# A minibinder for a bacterial DUF2703 protein

The target was a bacterial DUF2703 domain-containing protein.

Target sequence: MIGEKGMNNVSHNTKSESNKSLSQIVVDLLYLDLSVCTRCKGTESSLEDSLNEVLALLNNTGKAVQLNKIHIESEEDAIKHRFISSPTIRVNGKDIQMEVKENHCSTCSSLTEGASVDCRIWLYKGREWSVPPKEMIINAILGEIYHPQEKLEAREYIMPDNLMEYFQKKDKLCANVSESHNHCCESSCCE

Starting minibinder: SAYEELQNVVDILKRYVEEYKDDEEEHEELINYIYLLLKDVEKIIKDKKYVENKPFLVAFMEQVVKVFKDLGAEEILAELEEQLEKIKSLQ

The two are predicted to dock like this:
């Protein structure tokens, strides 16, 4: 408790405001859906559990954690965030798994009729997982504490075909709903 | 035990920092990492939640090993790799 107050205002950490902002670990969860997709929700839960497990160590190193949950709702969102597969976890802007492997994700397919929606398969220590194991996430976070030297190099973003199809079908579904001032999206994917 | 293996890690780090201090300017980066790791390992040892969390200990030691591998510190690396394998073998 005093350590937590010390990060904000206790005498051991009276300088914490400027140091804390320089010592953040930023974790991003990027996703197509967290309402019905069980693999994406499971990934969210695994990530939150992992952060809770390392919180005390992060406080000891003078680092704070910021978790951002980024909903990818459009092609524009995907391009903006260089999004390649749902879900994606990034630690200080670096994907914890650069290799993309996917399989069919039936619970996400309810978001658009007829779109084949794939979810990321997680690869860790020779095994495949539908939800990333906590050790995988913890390892990535600890890597940023002890190996912060890697820089992300800008590279050309190429939207995967399955995402392009997903958003095109989503756009068609929204376009097929009559423009009206009543809530046309109440029974479909439109806003 | 996890406590015993982590104490061995502390002992290794303390021994090597004293050795590297003989030429502090040449080994400044190594010494800085050792002090960082010592602070963290000593807190891990004192917290039963970490000592009993094998997946965390393995992930932590993998990062420790990677630090010294990337720094090319082969002598300390060999000893820390041995400790990683011992921790992986814990019940």
């Amino acid at each position: 408790m005093i350590g937590e107050k010390g990060m904000n205002n206790v005498s051991h950490n009276t300088k914490s405001e400027s140091n804390k902002s320089l010592s953040q670990i930023v974790v991003d969860l990027l996703y197509l859906d967290l309402s019905v997709c069980t693999r994406c929700k499971g990934t969210e839960s695994s990530l939150e559990d992992s952060l809770n497990e390392v919180l005390a160590l992060l406080n000891n190193t003078g680092k704070a954690v910021q978790l951002n949950k980024i909903h990818i709702e459009s092609e524009e969102d995907a391009i903006k965030h260089r999004f390649i597969s749902s879900p994606t976890i990034r630690v200080n802007g670096k994907d914890i798994q650069m290799e993309v492997k996917e399989n069919h994700c039936s619970t996400c397919s309810s978001l658009t009729e007829g779109a084949s929606v794939d979810c990321r398969i997680w690869l860790y220590k020779g095994r495949e997982w539908s939800v990333p194991p906590k050790e995988m996430i913890i390892n990535a976070i600890l890597g940023e504490i002890y190996h912060p030297q890697e820089k992300l190099e800008a590279r050309e973003y190429i939207m995967p075909d399955n995402l392009m199809e997903y958003f095109q079908k989503k756009d068609k579904l929204c376009a097929n709903v009559s423009e009206s001032h009543n809530h046309c999206c109440e029974s479909s994917c439109c806003e | 035990s996890a406590y015993e293996e982590l104490q061995n890690v502390v002992d290794i780090l303390k021994r090597y920092v004293e050795e590297y201090k003989d030429d502090e300017e040449e080994h400044e980066e190594l010494i800085n990492y050792i002090y960082l790791l010592l602070k963290d390992v000593e807190k891990i040892i004192k917290d039963k939640k970490y000592v009993e969390n094998k997946p965390f200990l393995v992930a932590f030691m993998e990062q420790v090993v990677k630090v010294f591998k990337d720094l090319g510190a082969e002598e300390i690396l060999a000893e820390l790799e041995e400790q990683l394998e011992k921790i992986k073998s814990l019940q």

All structures and binding outcomes described here are computed predictions, and none was measured in an experiment.

## Helix 4 and the target's Y146 and H147

The first variant combined P55G and V67T in binder helix 4. P55 had rested against target E135, while V67 had touched target H147 and hydrogen-bonded to it through its own backbone. Predicted affinity increased greatly, and the variant became the baseline, the design on which further substitutions were made.

G55 had no lasting target contact, but T67 formed a hydrogen bond to the backbone of target Y146. Binder Y33 and D40 gained packing against Y146, and binder F56 against target L142, while binder L36 left Y146 and D40 left target L57. Threonine adds a hydroxyl to a valine-like shape, which may suit an exposed backbone, although its contribution cannot be separated from that of P55G.

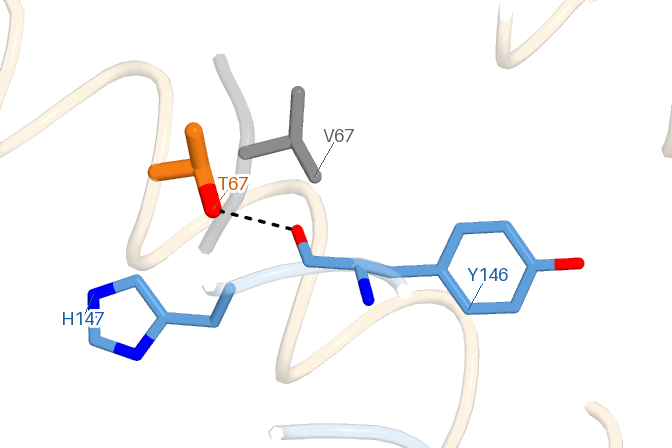
V67T beside target Y146 and H147, with the old side chain in gray, the new one in orange and target residues in blue. These views use one predicted model apiece and draw its polar contacts as dashes; a bond that most other predictions lack is treated as absent in the text.

F60H replaced a helix 4 phenylalanine that lay against target Y146. The model found this variant less likely to bind, and it was dropped. The binder took a different pose, with H60 against target W129. The smaller, more polar ring was probably a poorer partner for the tyrosine.

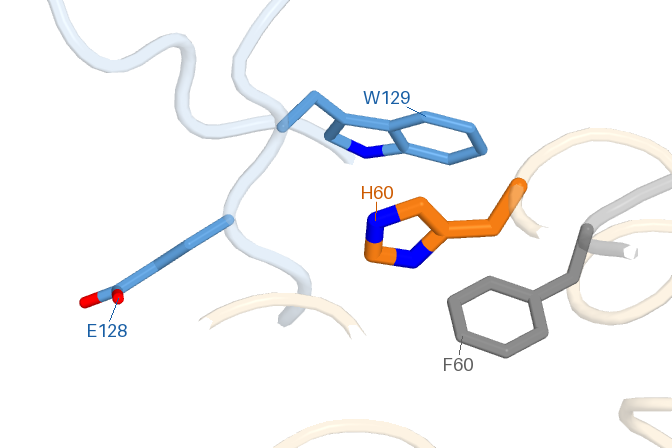
F60H near target E128 and W129, with the old binder superimposed on the new pose.

## The binder's framework and the N139 site

K14N changed a helix 1 lysine that had no persistent contact with the target. Binding became far less likely in the model, so K14 stayed. The variant could not be placed on the target with confidence. The contacts do not explain this, though asparagine's low helix propensity may have mattered.

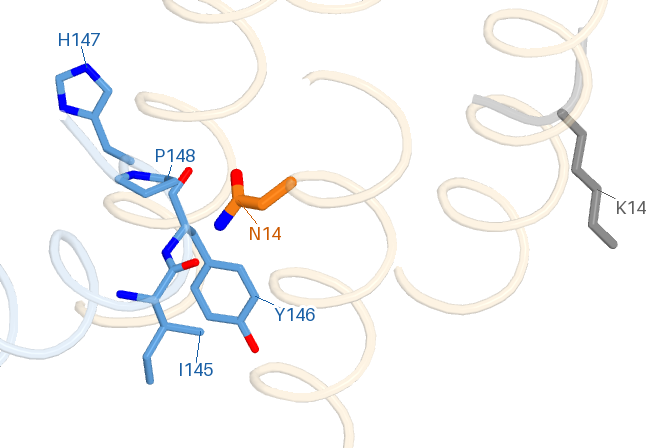
K14N superimposed on the baseline pose, with target I145, Y146, H147 and P148.

The next variant paired V9I, at a helix 1 position without steady target contact, with Q63N in helix 4. Q63 had hydrogen-bonded to the side chain and backbone of target N139 and touched target L142, G143, Y146 and H147. Predicted affinity rose, and both substitutions entered the baseline.

I9 also had no steady contact, while N63 kept everything except the packing on L142. A shorter amide may make the same hydrogen bonds while giving up less flexibility, but an effect of I9 within the binder is also possible.

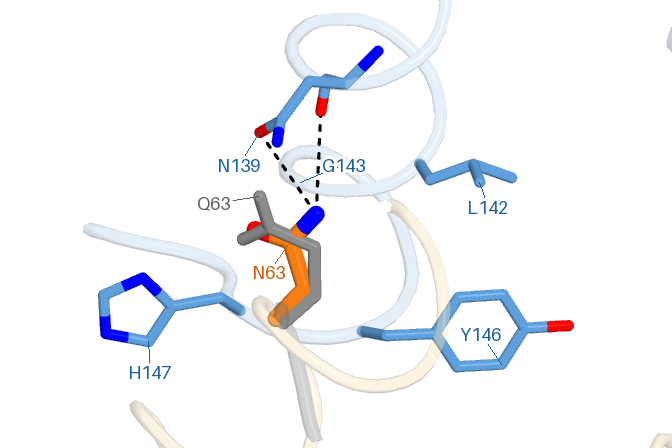
Q63N among target N139, L142, G143, Y146 and H147, with the old binder superimposed on the new pose.

In binder helix 2, E24H replaced a glutamate with no regular partner on the target. A large decrease in predicted affinity followed, and the baseline was kept. H24 found no partner either, yet the binder adopted a different pose, for which direct contacts offer no explanation.

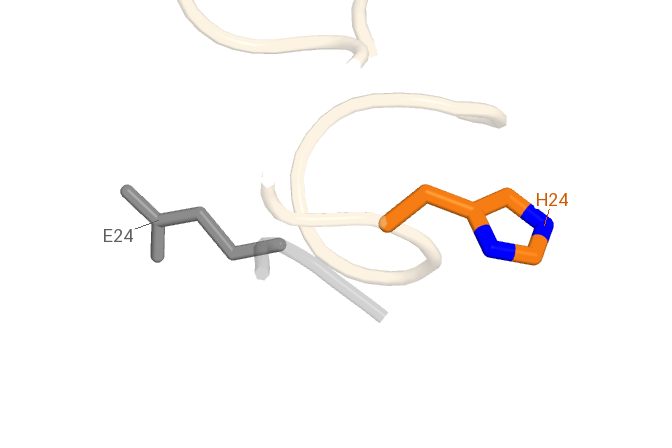
E24H with the old binder superimposed on the new pose and no target residue near enough to draw.

K14Q put glutamine in place of the helix 1 lysine, which still lacked a steady target contact. By the model, this variant was much less likely to bind, and it was discarded. No reliable pose emerged. Glutamine suits helices well, so helix propensity cannot account for both substitutions at position 14. Both removed a positive charge, which may support the binder's fold or its overall electrostatics.

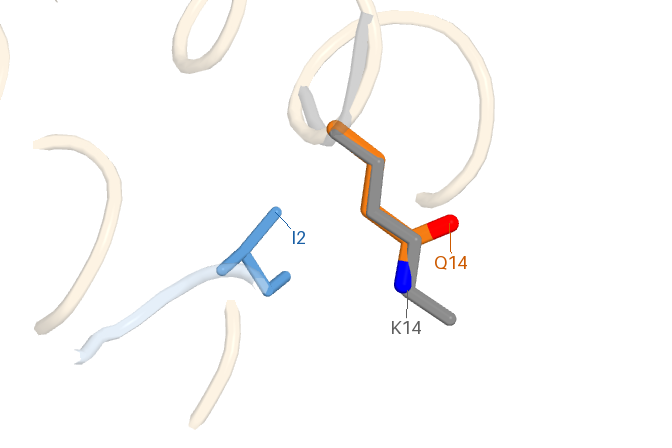
K14Q superimposed on the baseline pose, with target I2.

Y50S and N63I were tried together. Y50, in binder helix 3, had packed against target L57 and hydrogen-bonded to the backbone of target E53 and L57. N63 had bonded to target N139 and touched G143, Y146 and H147. Predicted affinity fell steeply, and neither substitution was kept.

The pose shifted, with S50 out of steady contact. I63 lay against target N139, L142, G143, Y146 and H147 but made no hydrogen bonds, and binder E62 also lost its bond to N139. New contacts from binder L36 to Y146, and from binder T67 and D70 to H147, evidently did not compensate. Losing the aromatic ring, the amide or both could explain the result.

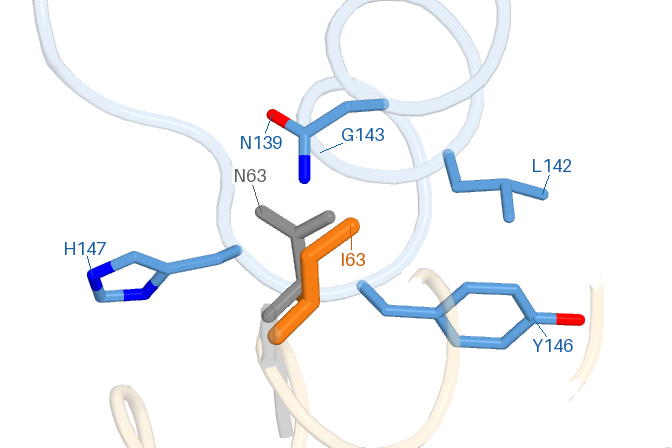
N63I among target N139, L142, G143, Y146 and H147.

## Along the target from E135 to H147

Another variant combined V17A, at a helix 1 position with no stable target contact, and K66F, at a helix 4 lysine that leaned on target H147. Predicted affinity was essentially unchanged, and the baseline stood. The pose shifted, and F66 still touched H147. A phenyl ring may be able to stand in for lysine's aliphatic stem, unless the two substitutions had offsetting effects.

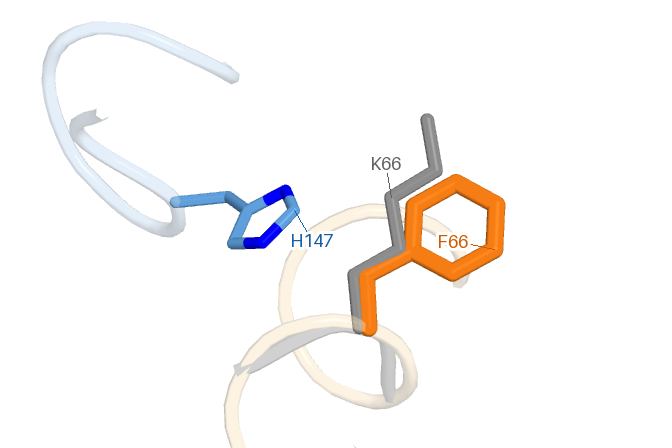
K66F beside target H147, with the old binder superimposed on the new pose.

A59L enlarged a helix 4 alanine that had touched only target N139. The model judged the variant more likely to bind, and it became the baseline.

L59 reached target E135 and I138 as well as N139. As the pose shifted, binder E62 lost its salt bridge to target K125 and its hydrogen bond to N139, and binder N63 lost its bond to the N139 backbone. Leucine probably covered nonpolar surface beyond a methyl group's reach, a gain that seems to have outweighed those polar losses.

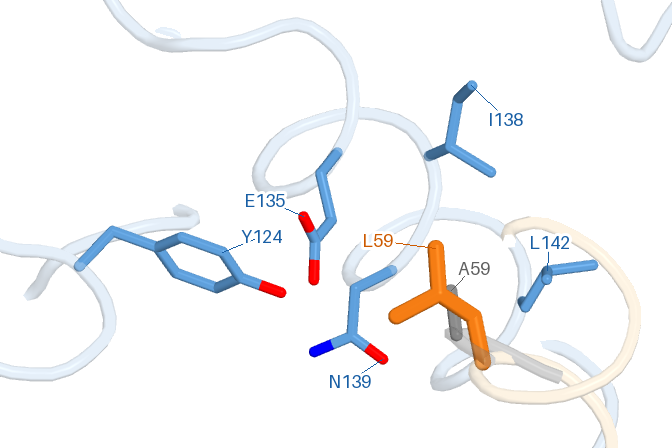
A59L among target Y124, E135, I138, N139 and L142.

## The contact faces of helices 2 and 4

K43N and K66N replaced two binder lysines. K43, in helix 2, had hydrogen-bonded to the backbone of target N60 and rested on target T61, while K66 lay against target H147. Predicted affinity dropped sharply, and both lysines were retained. The model gave no dependable pose. Asparagine may be too short for these contacts and is less favorable in helices, but neither substitution can be singled out.

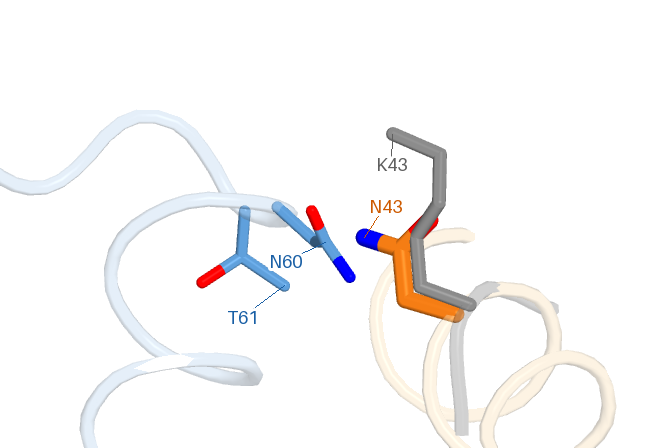
K43N superimposed on the baseline pose, with target N60 and T61.

L59A and T67A trimmed two helix 4 side chains. L59 had covered target E135, I138 and N139, and T67 had bonded to the backbone of target Y146. The variant was far less likely to bind, by the model, and was set aside.

Its position on the target was uncertain. Because L59A restored an earlier residue, this variant differed from the previous baseline only by T67A. That baseline had a defined pose, which suggests that the threonine matters, plausibly through its hydrogen bond.

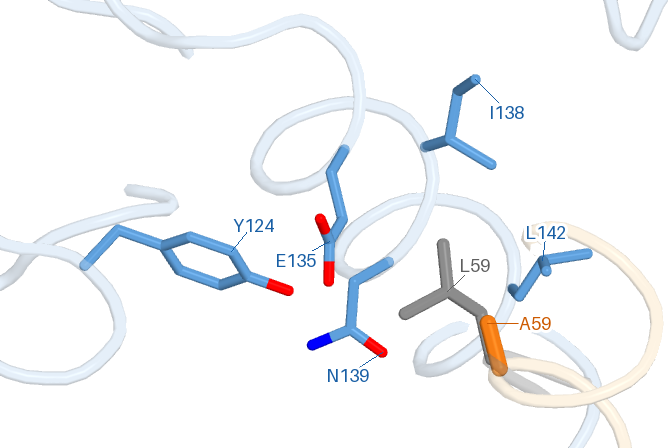
L59A superimposed on the baseline pose, with target Y124, E135, I138, N139 and L142.

Y33S was combined with L59N. Y33, in binder helix 2, had packed against target Y146 and bonded to its backbone, while L59 occupied the patch around target I138. Predicted affinity decreased greatly, leaving the baseline in place. No trustworthy arrangement of the complex was found. Both substitutions exchanged a large packing surface for a small polar group, and either might have been responsible.

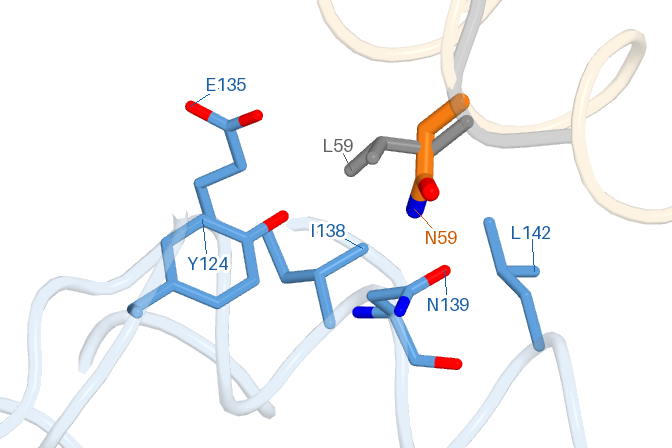
L59N superimposed on the baseline pose, with target Y124, E135, I138, N139 and L142.

N63V and T67N altered the binder residues that hydrogen-bonded to target N139 and the Y146 backbone, respectively. The model rated binding much less likely, and the pair was not carried forward. The pose was unresolved. Valine's side chain cannot form a hydrogen bond, and asparagine positions its polar atoms differently from threonine, so either bond may have been lost.

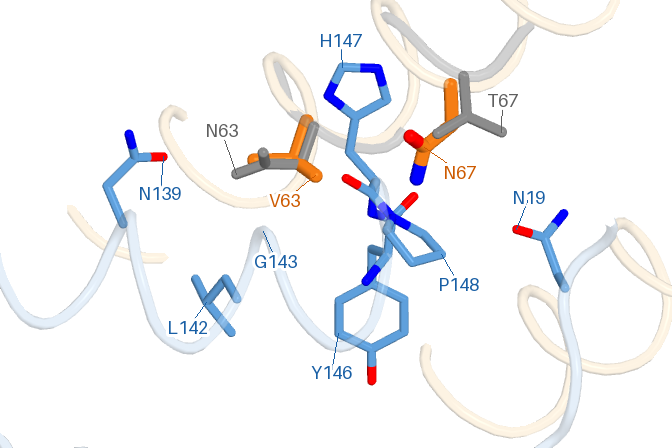
N63V and T67N superimposed on the baseline pose, with target residues including N139, G143, Y146 and H147.

L59S and N63E changed two binder residues that met at target N139, the leucine by packing and the asparagine by hydrogen bonding. The loss of predicted affinity was large, and the baseline remained. The model could not settle on a pose. Serine would cover less of the target, and glutamate would bring a charge without the amide's hydrogen-bond donor, but their separate effects are unknown.

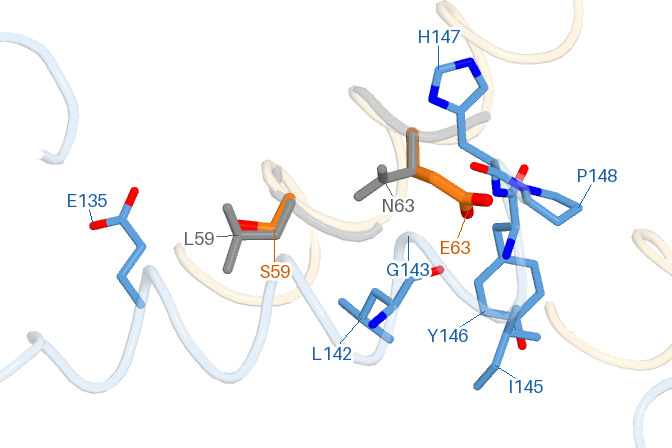
L59S and N63E superimposed on the baseline pose, with target residues including E135, L142, G143, Y146 and H147.

K66Y placed a tyrosine where the binder's lysine had rested on target H147. Predicted affinity decreased by a wide margin, and K66 was kept.

Y66 still touched H147, but binder D70 lost its hydrogen bond to that histidine. Phenylalanine had been tolerated here, though alongside V17A and on an earlier baseline, so an aromatic ring alone is an unconvincing explanation. The added hydroxyl, or a poorer fit in the pose adopted after A59L, may have disturbed the neighboring bond.

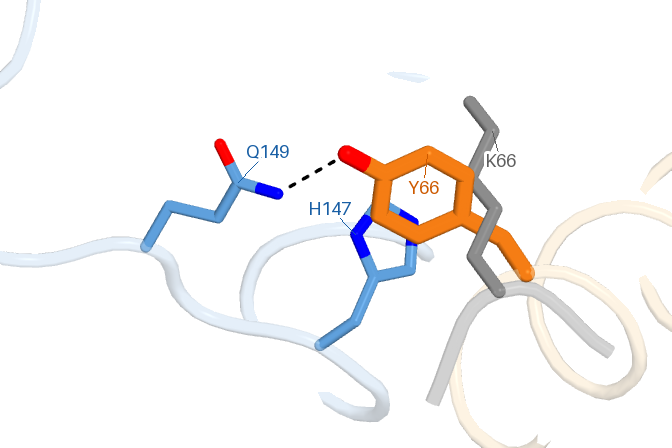
K66Y beside target H147 and Q149.

## The interface as a whole

The best design was the baseline established by A59L, carrying V9I, P55G, A59L, Q63N and V67T. By the model, it was far more likely to bind than the starting design, and its interface was predicted with confidence.

Final minibinder: SAYEELQNIVDILKRYVEEYKDDEEEHEELINYIYLLLKDVEKIIKDKKYVENKGFLVLFMENVVKTFKDLGAEEILAELEEQLEKIKSLQ

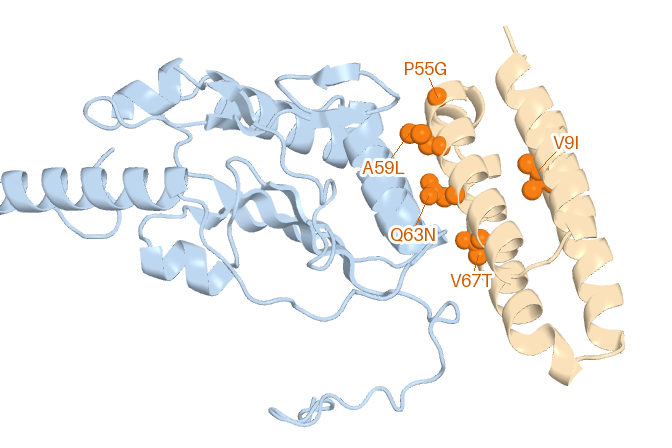
The final complex, with the target in pale blue, the binder in pale orange and side chains that differ from the start as orange spheres.

The predictions favored a binder that surrounded target Y146. Binder Y33, L37 and F60 supplied aromatic and aliphatic packing, while Y33, D40 and T67 supplied hydrogen bonds. Nearby, the preferred residues were a hydrophobic leucine at binder position 59, reaching target I138, and a short, neutral amide at position 63, bonded to target N139. Binder K66 and D70 met target H147. On the neighboring target helix, binder I44, Y50 and F56 covered L57, and the long side chain of binder K43 reached N60 and T61.

The predictions argued against histidine at binder position 60, tyrosine at 66 and alanine at 67. On the weaker evidence of paired substitutions, they also disfavored small polar residues at 33, 43, 50 and 59, branched nonpolar or acidic residues at 63, and asparagine at 66 or 67. They favored keeping the binder's charged K14 and E24 as well, although neither made a steady contact with the target.